A nanobody against a bacterial DUF503 protein

The target was a bacterial DUF503 domain-containing protein, or possibly one domain of it.

Target sequence: MKYCVGVLRVTLHLPHSHSLKERRSAVSSAKERLKSKFNLSIFEEPTESWQICNLAIACVGESETRVDQALRNSLNELEKDDRLSVLSPSVEYYV

Starting nanobody: QVQLVESGGGLVQPGGSLRLSCAASGIILSDYDVGWYRQAPGKQRELVARSKIDGSTEYADSVKGRFTISRDNDKSTVYLQMNSLKPEDTAVYYCNIRRYIPDPGITISSWGQGTQVTVSS

The two are predicted to dock like this:
């Protein structure tokens, strides 16, 4: 049976966040929006920064094409969020 | 769909040689940086050798002078010639391809499933 696993890694910059609470709220909102639209597993690295958040977003699917669609659409959703800037995105596929 | 199939691993005596191959399908290999990584039990995966699209190569200090990466873009195949093998070279060796896309600014990479190299002492 053929399958593909892909992991999108992003660094999120929140230039207007003034507290850990404000950052947590924005990031949690973004994660919930992604999970509502796509079948993903999301890990957020612990950090003390008010303005930086690192996420690992995993997707498994029948093919690289379907995994790529989900992950690139997830990236687009993050880039649409005015509270966030996406830095240095990368995708790794395990084939 | 991208596929990376490593081959050429096996059991070899210290001082021996092996040639690893990685057949890469579903891509235009000349658009990618290519590399070999390895992972020994209980250790993190480490870079062994990389061949960049600009023609440059890089090697881990531990393999310089013993290992040579090469590629054949027409056959869509990446190679690692391993000479003077040592027990510490024992690991699973993984083929990796990597590409940076400036618009929108994303790095894309793919990993094969690996091939075991065992150097018995």
């Amino acid at each position: 049976m053929k399958y593909c696993v892909g992991v999108l890694r992003v660094t999120l910059h929140l230039p207007h966040s003034h507290s850990l609470k404000e950052r947590r709220s924005a990031v949690s909102s973004a994660k919930e929006r992604l999970k509502s639209k796509f079948n993903l597993s999301i890990f957020e690295e612990p950090t003390e920064s008010w303005q930086i958040c690192n996420l690992a977003i995993a997707c498994v699917g029948e093919s690289e094409t379907r995994v790529d669609q989900a992950l690139r659409n997830s990236l687009n959703e993050l880039e649409k969020d005015d509270r966030l800037s996406v830095l240095s995105p990368s995708v790794e596929y395990y084939v | 769909q991208v596929q990376l199939v490593e081959s050429g691993g096996g059991l070899v005596q210290p001082g021996g040689s092996l040639r690893l191959s990685c057949a890469a399908s579903g891509i235009i290999l000349s658009d990618y940086d290519v590399g070999w990584y390895r992972q020994a039990p209980g250790k993190q995966r480490e870079l062994v050798a990389r061949s960049k699209i600009d023609g440059s190569t890089e090697y881990a200090d531990s393999v310089k002078g013993r290992f040579t990466i090469s590629r054949d873009n027409d056959k869509s195949t990446v190679y690692l010639q391993m000479n003077s093998l040592k027990p510490e070279d024992t690991a699973v060796y993984y083929c990796n391809i990597r590409r940076y896309i400036p618009d929108p600014g994303i790095t894309i990479s793919s990993w094969g499933q690996g091939t075991q190299v065992t150097v018995s002492s």

The site comprised the target's C-terminal stretch, P89 to V95, most of it β-strand, together with K2, L8, S63 and the helical residues E64, T65, R72, L75 and E79. Numbering runs sequentially along each chain and follows no antibody scheme. All structures and outcomes here are computed predictions, untested at the bench.

The first mutant changed I to V at position 108, in the nanobody's CDR3. The starting design had no reliable pose, so I108 had no contacts to assign. The mutant was predicted to bind more tightly and became the template, the design on which further changes were made. V108 rested against target Y93, and the shorter side chain probably let CDR3 settle alongside the target strand.

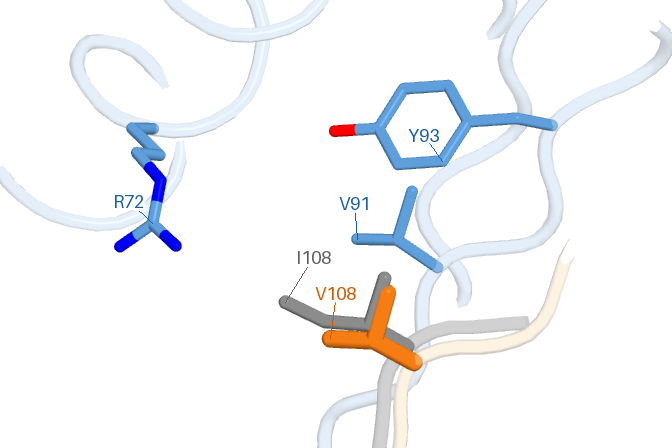
I to V at position 108, with the old side chain gray, the new one orange, and target R72, V91 and Y93 blue. Only one of the repeated predictions is pictured each time, with dashes for its possible hydrogen bonds; the text goes by what most predictions agree on, which may be fewer bonds.

Next came I to F at position 106 with S to T at position 109. I106 had lain against target P89, S90 and V91, while S109 made backbone hydrogen bonds to target V91 and Y93, as paired β-strands do. Predicted affinity was far lower, and no reliable pose remained. Extra bulk at either position may have disturbed the pairing.

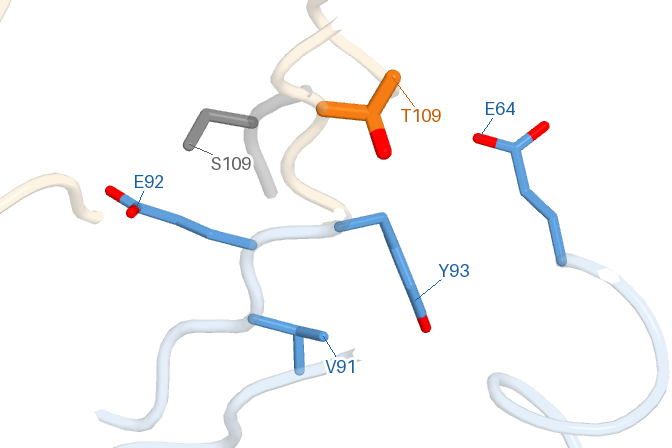
S to T at position 109, near target E64, V91, E92 and Y93.

R to E at position 98 was combined with V to I at position 108. R98 had no lasting target contact, and V108 touched target Y93. The pair was computed to be strongly unfavorable and could not be placed with confidence. Restoring the starting isoleucine may have been enough, though the charge reversal could have contributed.

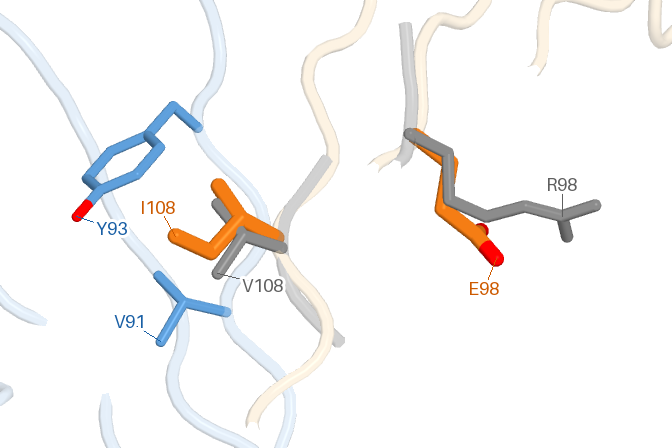
V to I at position 108 and R to E at position 98, with target V91 and Y93.

I to P at position 106 replaced the side chain covering target P89 to V91. This mutant was predicted to bind much more weakly, with no settled pose. Proline likely both reduced the packing and bent the backbone where strand pairing began.

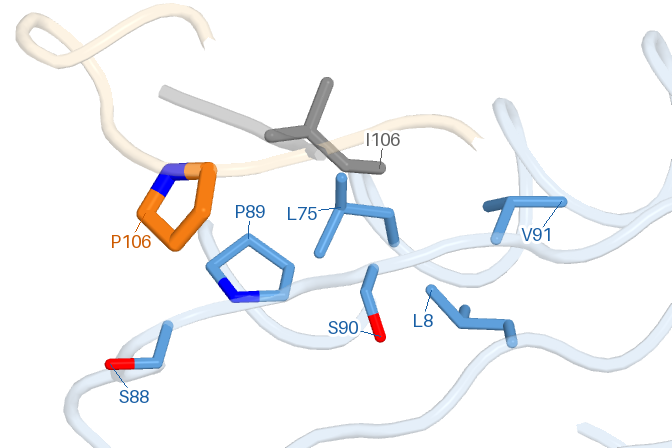
I to P at position 106, overlaid on the template's pose, with target L8, L75 and S88 to V91.

G to Y at position 105 altered a residue that only grazed target P89. Predicted affinity fell sharply, and the pose became uncertain. The loop may have needed glycine's backbone freedom, or lacked room for a ring.

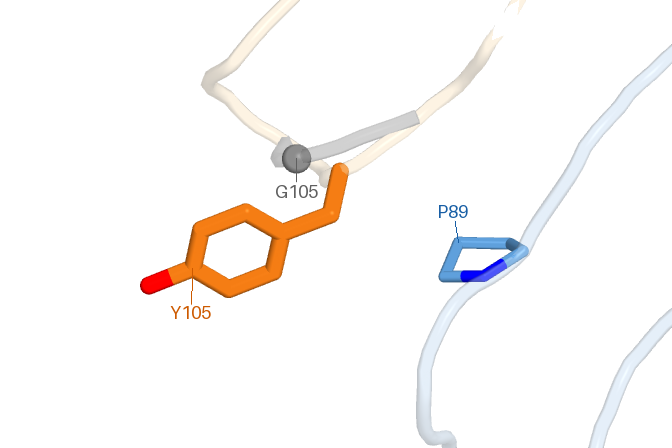
G to Y at position 105, beside target P89.

V to A at position 34, in CDR1, came with I to E at position 101, in CDR3. Neither old residue had a steady target contact. The combination was computed to be favorable and became the template. E101 formed a salt bridge with target R72, while A34 made no steady contact. Nanobody Q1, V108 and Q113 picked up contacts with target E64, V91 and V95, respectively, and nanobody W111 lost its backbone hydrogen bond to V95. The new charge pair was the likelier cause of the gain, although it was not tested alone.

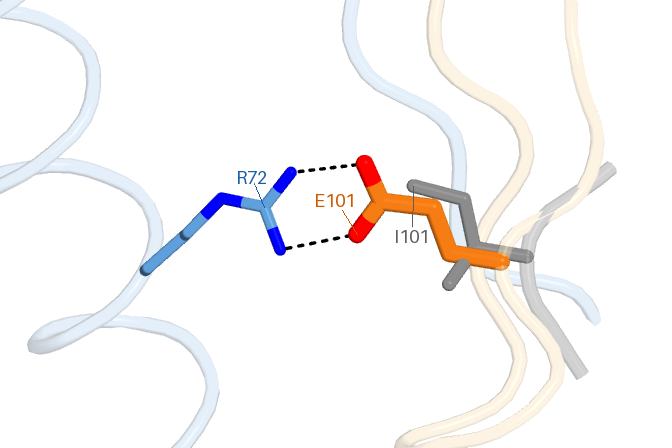
I to E at position 101, with target R72.

E to P at position 101 and I to H at position 106 replaced the partner of target R72 and the side chain over target P89 to V91. Predicted binding was far weaker, without a trustworthy pose. Proline could not keep the salt bridge, and polar histidine probably suited the largely nonpolar patch poorly.

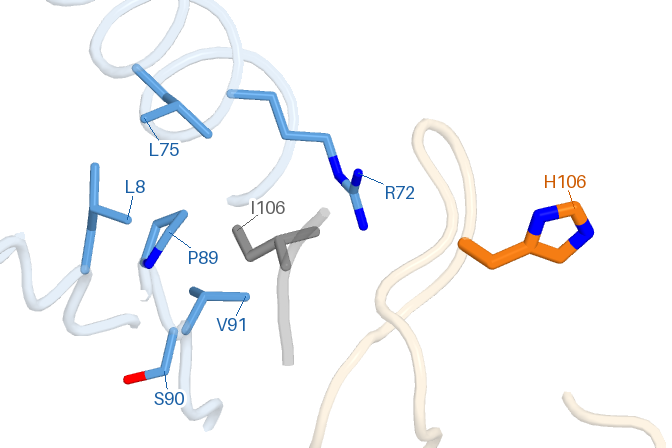
I to H at position 106, overlaid on the template's pose, with target L8, R72, L75 and P89 to V91.

I to F at position 106 was then paired with T to A at position 107. I106 covered target P89 to V91, while T107 touched S90 and made backbone hydrogen bonds to P89 and V91. The result was computed to be very unfavorable, and the pose was lost. The ring may have been too large, and alanine favors a strand less than threonine does.

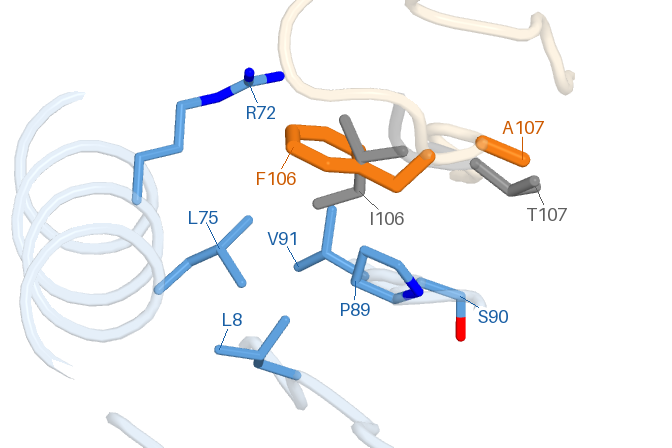
I to F at position 106 and T to A at position 107, overlaid on the template's pose, near target L75 and P89 to V91.

Another mutant carried I to T at position 106 and S to G at position 109, where the template had side-chain contact with target P89 to V91 and backbone bonds to V91 and Y93, respectively. Its predicted affinity was much lower, with no dependable pose. Threonine offered less hydrophobic surface, and glycine may have loosened the strand.

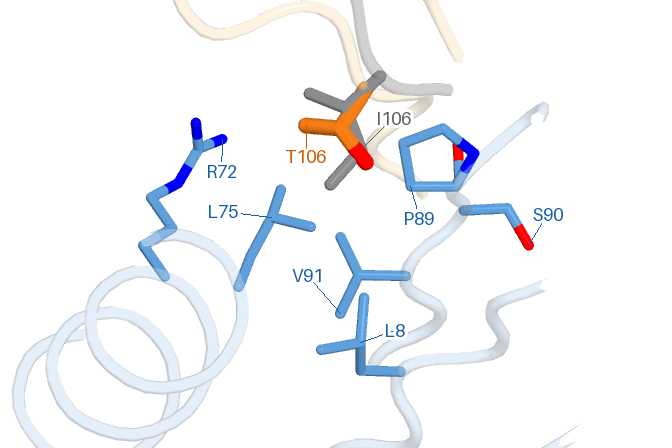
I to T at position 106, overlaid on the template's pose, near target L8, L75 and P89 to V91.

The same packing and pairing residues were changed again, I to V at position 106 and S to R at position 109. This mutant was predicted to bind far more weakly and had no clear placement. Valine may have been too short, or arginine too long to fit beside the target strand.

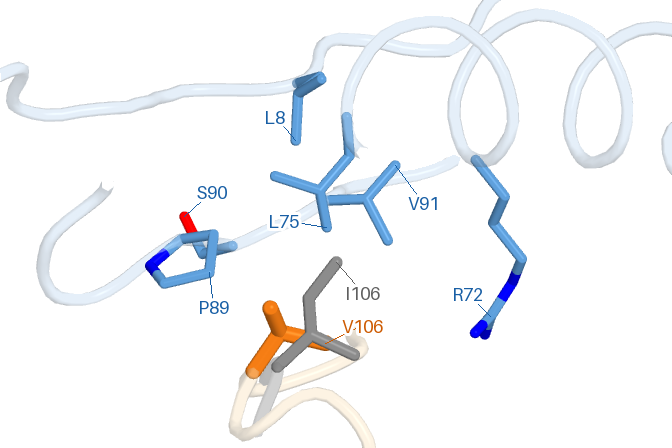
I to V at position 106, overlaid on the template's pose, near target L8, L75 and P89 to V91.

E to G at position 101 and S to Q at position 109 replaced the residues bonded to target R72 and to the backbone of target V91 and Y93. The computed effect was strongly unfavorable, leaving the pose unresolved. Losing the salt bridge plausibly mattered, but an earlier template had docked without it, so glycine's flexibility or glutamine's size probably contributed.

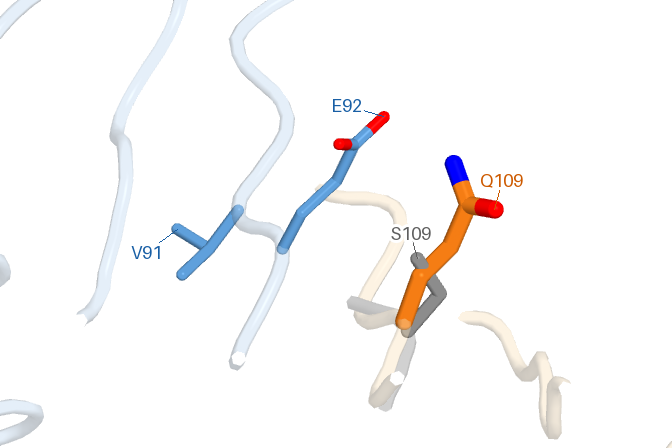
S to Q at position 109, with target V91 and E92.

I to V at position 106 with T to P at position 107 altered both residues holding target P89 to V91, one by packing and one mainly through its backbone. Predicted affinity was lower. The nanobody took a different pose, with V106 just brushing target Y94 and P107 against target E92 and Y94. Proline has no backbone NH to donate, which likely prevented the original pairing.

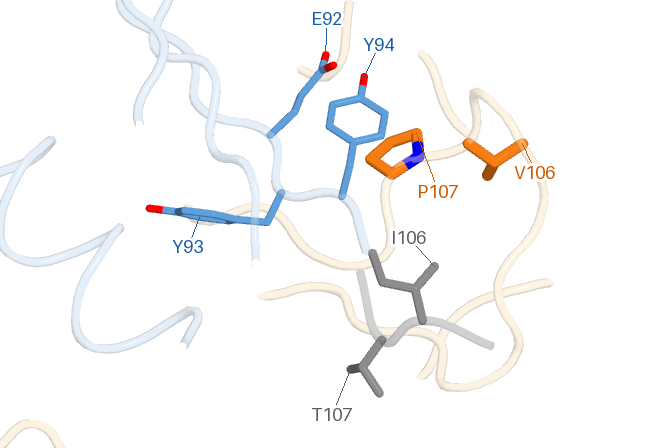
T to P at position 107 and I to V at position 106, with the template overlaid on the new pose, near target E92, Y93 and Y94.

T to L at position 107 accompanied V to T at position 108. T107 had paired with target P89 and V91, and V108 had sat against target V91 and Y93. Much weaker binding was predicted, and no convincing pose emerged. Leucine gave up strand-favoring β-branching and threonine brought a hydroxyl into a hydrophobic contact, either of which could have been responsible.

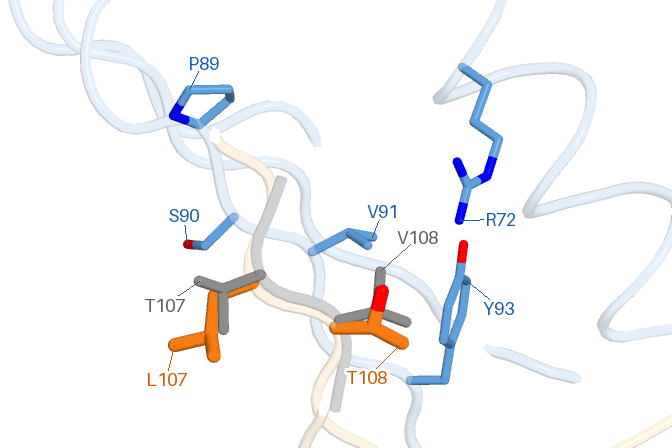
T to L at position 107 and V to T at position 108, overlaid on the template's pose, with target P89 to V91 and Y93.

P to E at position 104 changed a residue in glancing contact with target R72, L75 and E79. It was computed to be highly unfavorable, with no reliable pose. Proline probably shaped the CDR3 turn, and target E79 may have repelled the new carboxylate despite the nearby R72.

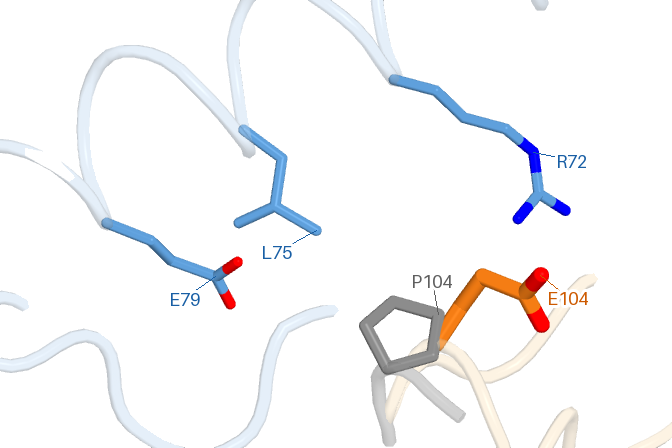
P to E at position 104, overlaid on the template's pose, with target R72, L75 and E79.

R to K at position 98 was made together with I to L at position 106. R98 had no steady partner, and I106 lay on target P89 to V91. Predicted affinity was higher, and both changes entered the template. L106 kept those contacts and reached target L75, while K98 still had no steady partner. At target V95, nanobody L4 gained a contact, Q113 lost one, and W111 recovered its backbone bond. Leucine, branching farther from the backbone, may have fitted the patch better, though an indirect effect of lysine could not be excluded.

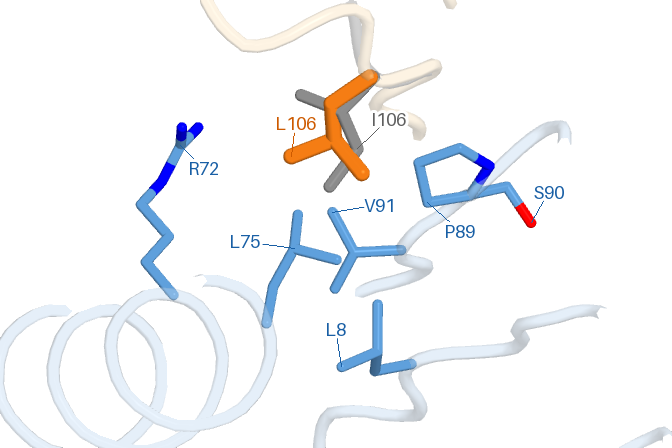
I to L at position 106, with target L8, R72, L75 and P89 to V91.

I to T at position 28, in CDR1, came with S to V at position 110. I28 had no lasting contact, and S110 only skimmed target E64, Y93 and V95. The mutant was predicted to bind more tightly and became the template. V110 nestled against target Y93 and V95, and nanobody S109 gained contact with target E92, although nanobody V2 lost a backbone hydrogen bond to target E64. T28 made no steady contact, so the hydrophobic, strand-favoring valine was the likelier, though unproven, contributor.

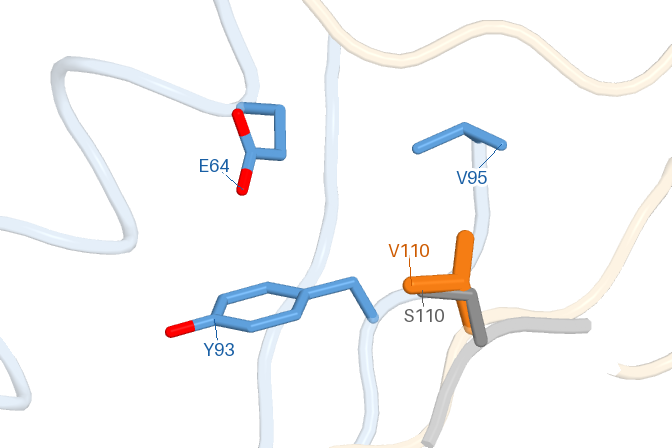
S to V at position 110, with target E64, Y93 and V95.

L to V at position 106 shortened a side chain that in this template touched target P89, S90 and V91. Predicted affinity was far lower. V106 kept P89 and S90 but lost V91, suggesting that this position needed more reach than valine had.

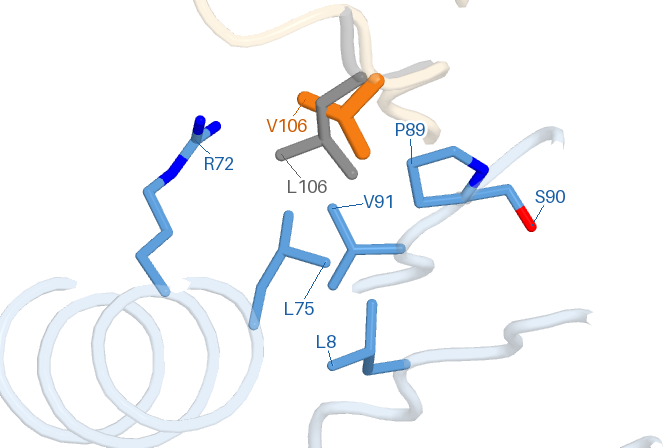
L to V at position 106, with target L8, R72, L75 and P89 to V91.

The best design was therefore the template carrying T28, A34, K98, E101, L106, V108 and V110. It had a confidently modelled interface and was predicted to bind far more tightly than the start.

Final nanobody: QVQLVESGGGLVQPGGSLRLSCAASGITLSDYDAGWYRQAPGKQRELVARSKIDGSTEYADSVKGRFTISRDNDKSTVYLQMNSLKPEDTAVYYCNIKRYEPDPGLTVSVWGQGTQVTVSS

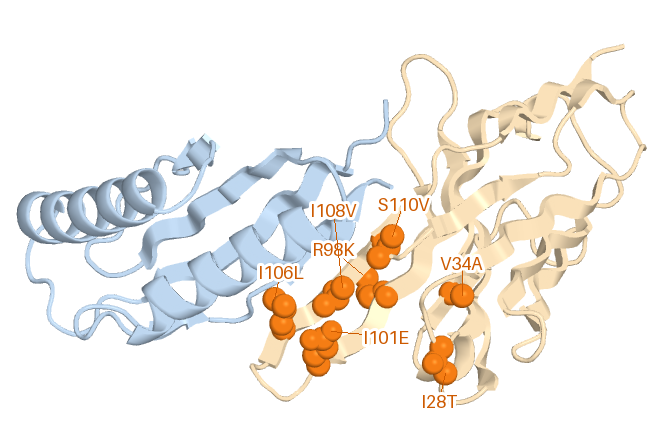
The final complex, with the target pale blue, the nanobody pale orange and the changed side chains as orange spheres.

The predictions favored a binder that laid a strand alongside the target's C-terminal strand, with the backbones of nanobody T107, S109 and W111 bonded to target P89, V91, Y93 and V95. Their side chains met target S90, E92 and Y94, while framework V2 and L4 touched target E64 and V95. Closely sized aliphatic residues were preferred along the strand: leucine at 106 over target P89 to V91, valine at 108 against V91 and Y93, and valine at 110 against Y93 and V95. The predictions also favored an acidic residue at 101 facing target R72, with nanobody P104 and G105 left intact. The clearest things to avoid were proline or valine at 106, isoleucine at 108, glutamate at 104 and tyrosine at 105. Aromatic or polar residues at 106 and replacements for T107 or S109 also lowered predicted affinity, but were seen only alongside other changes.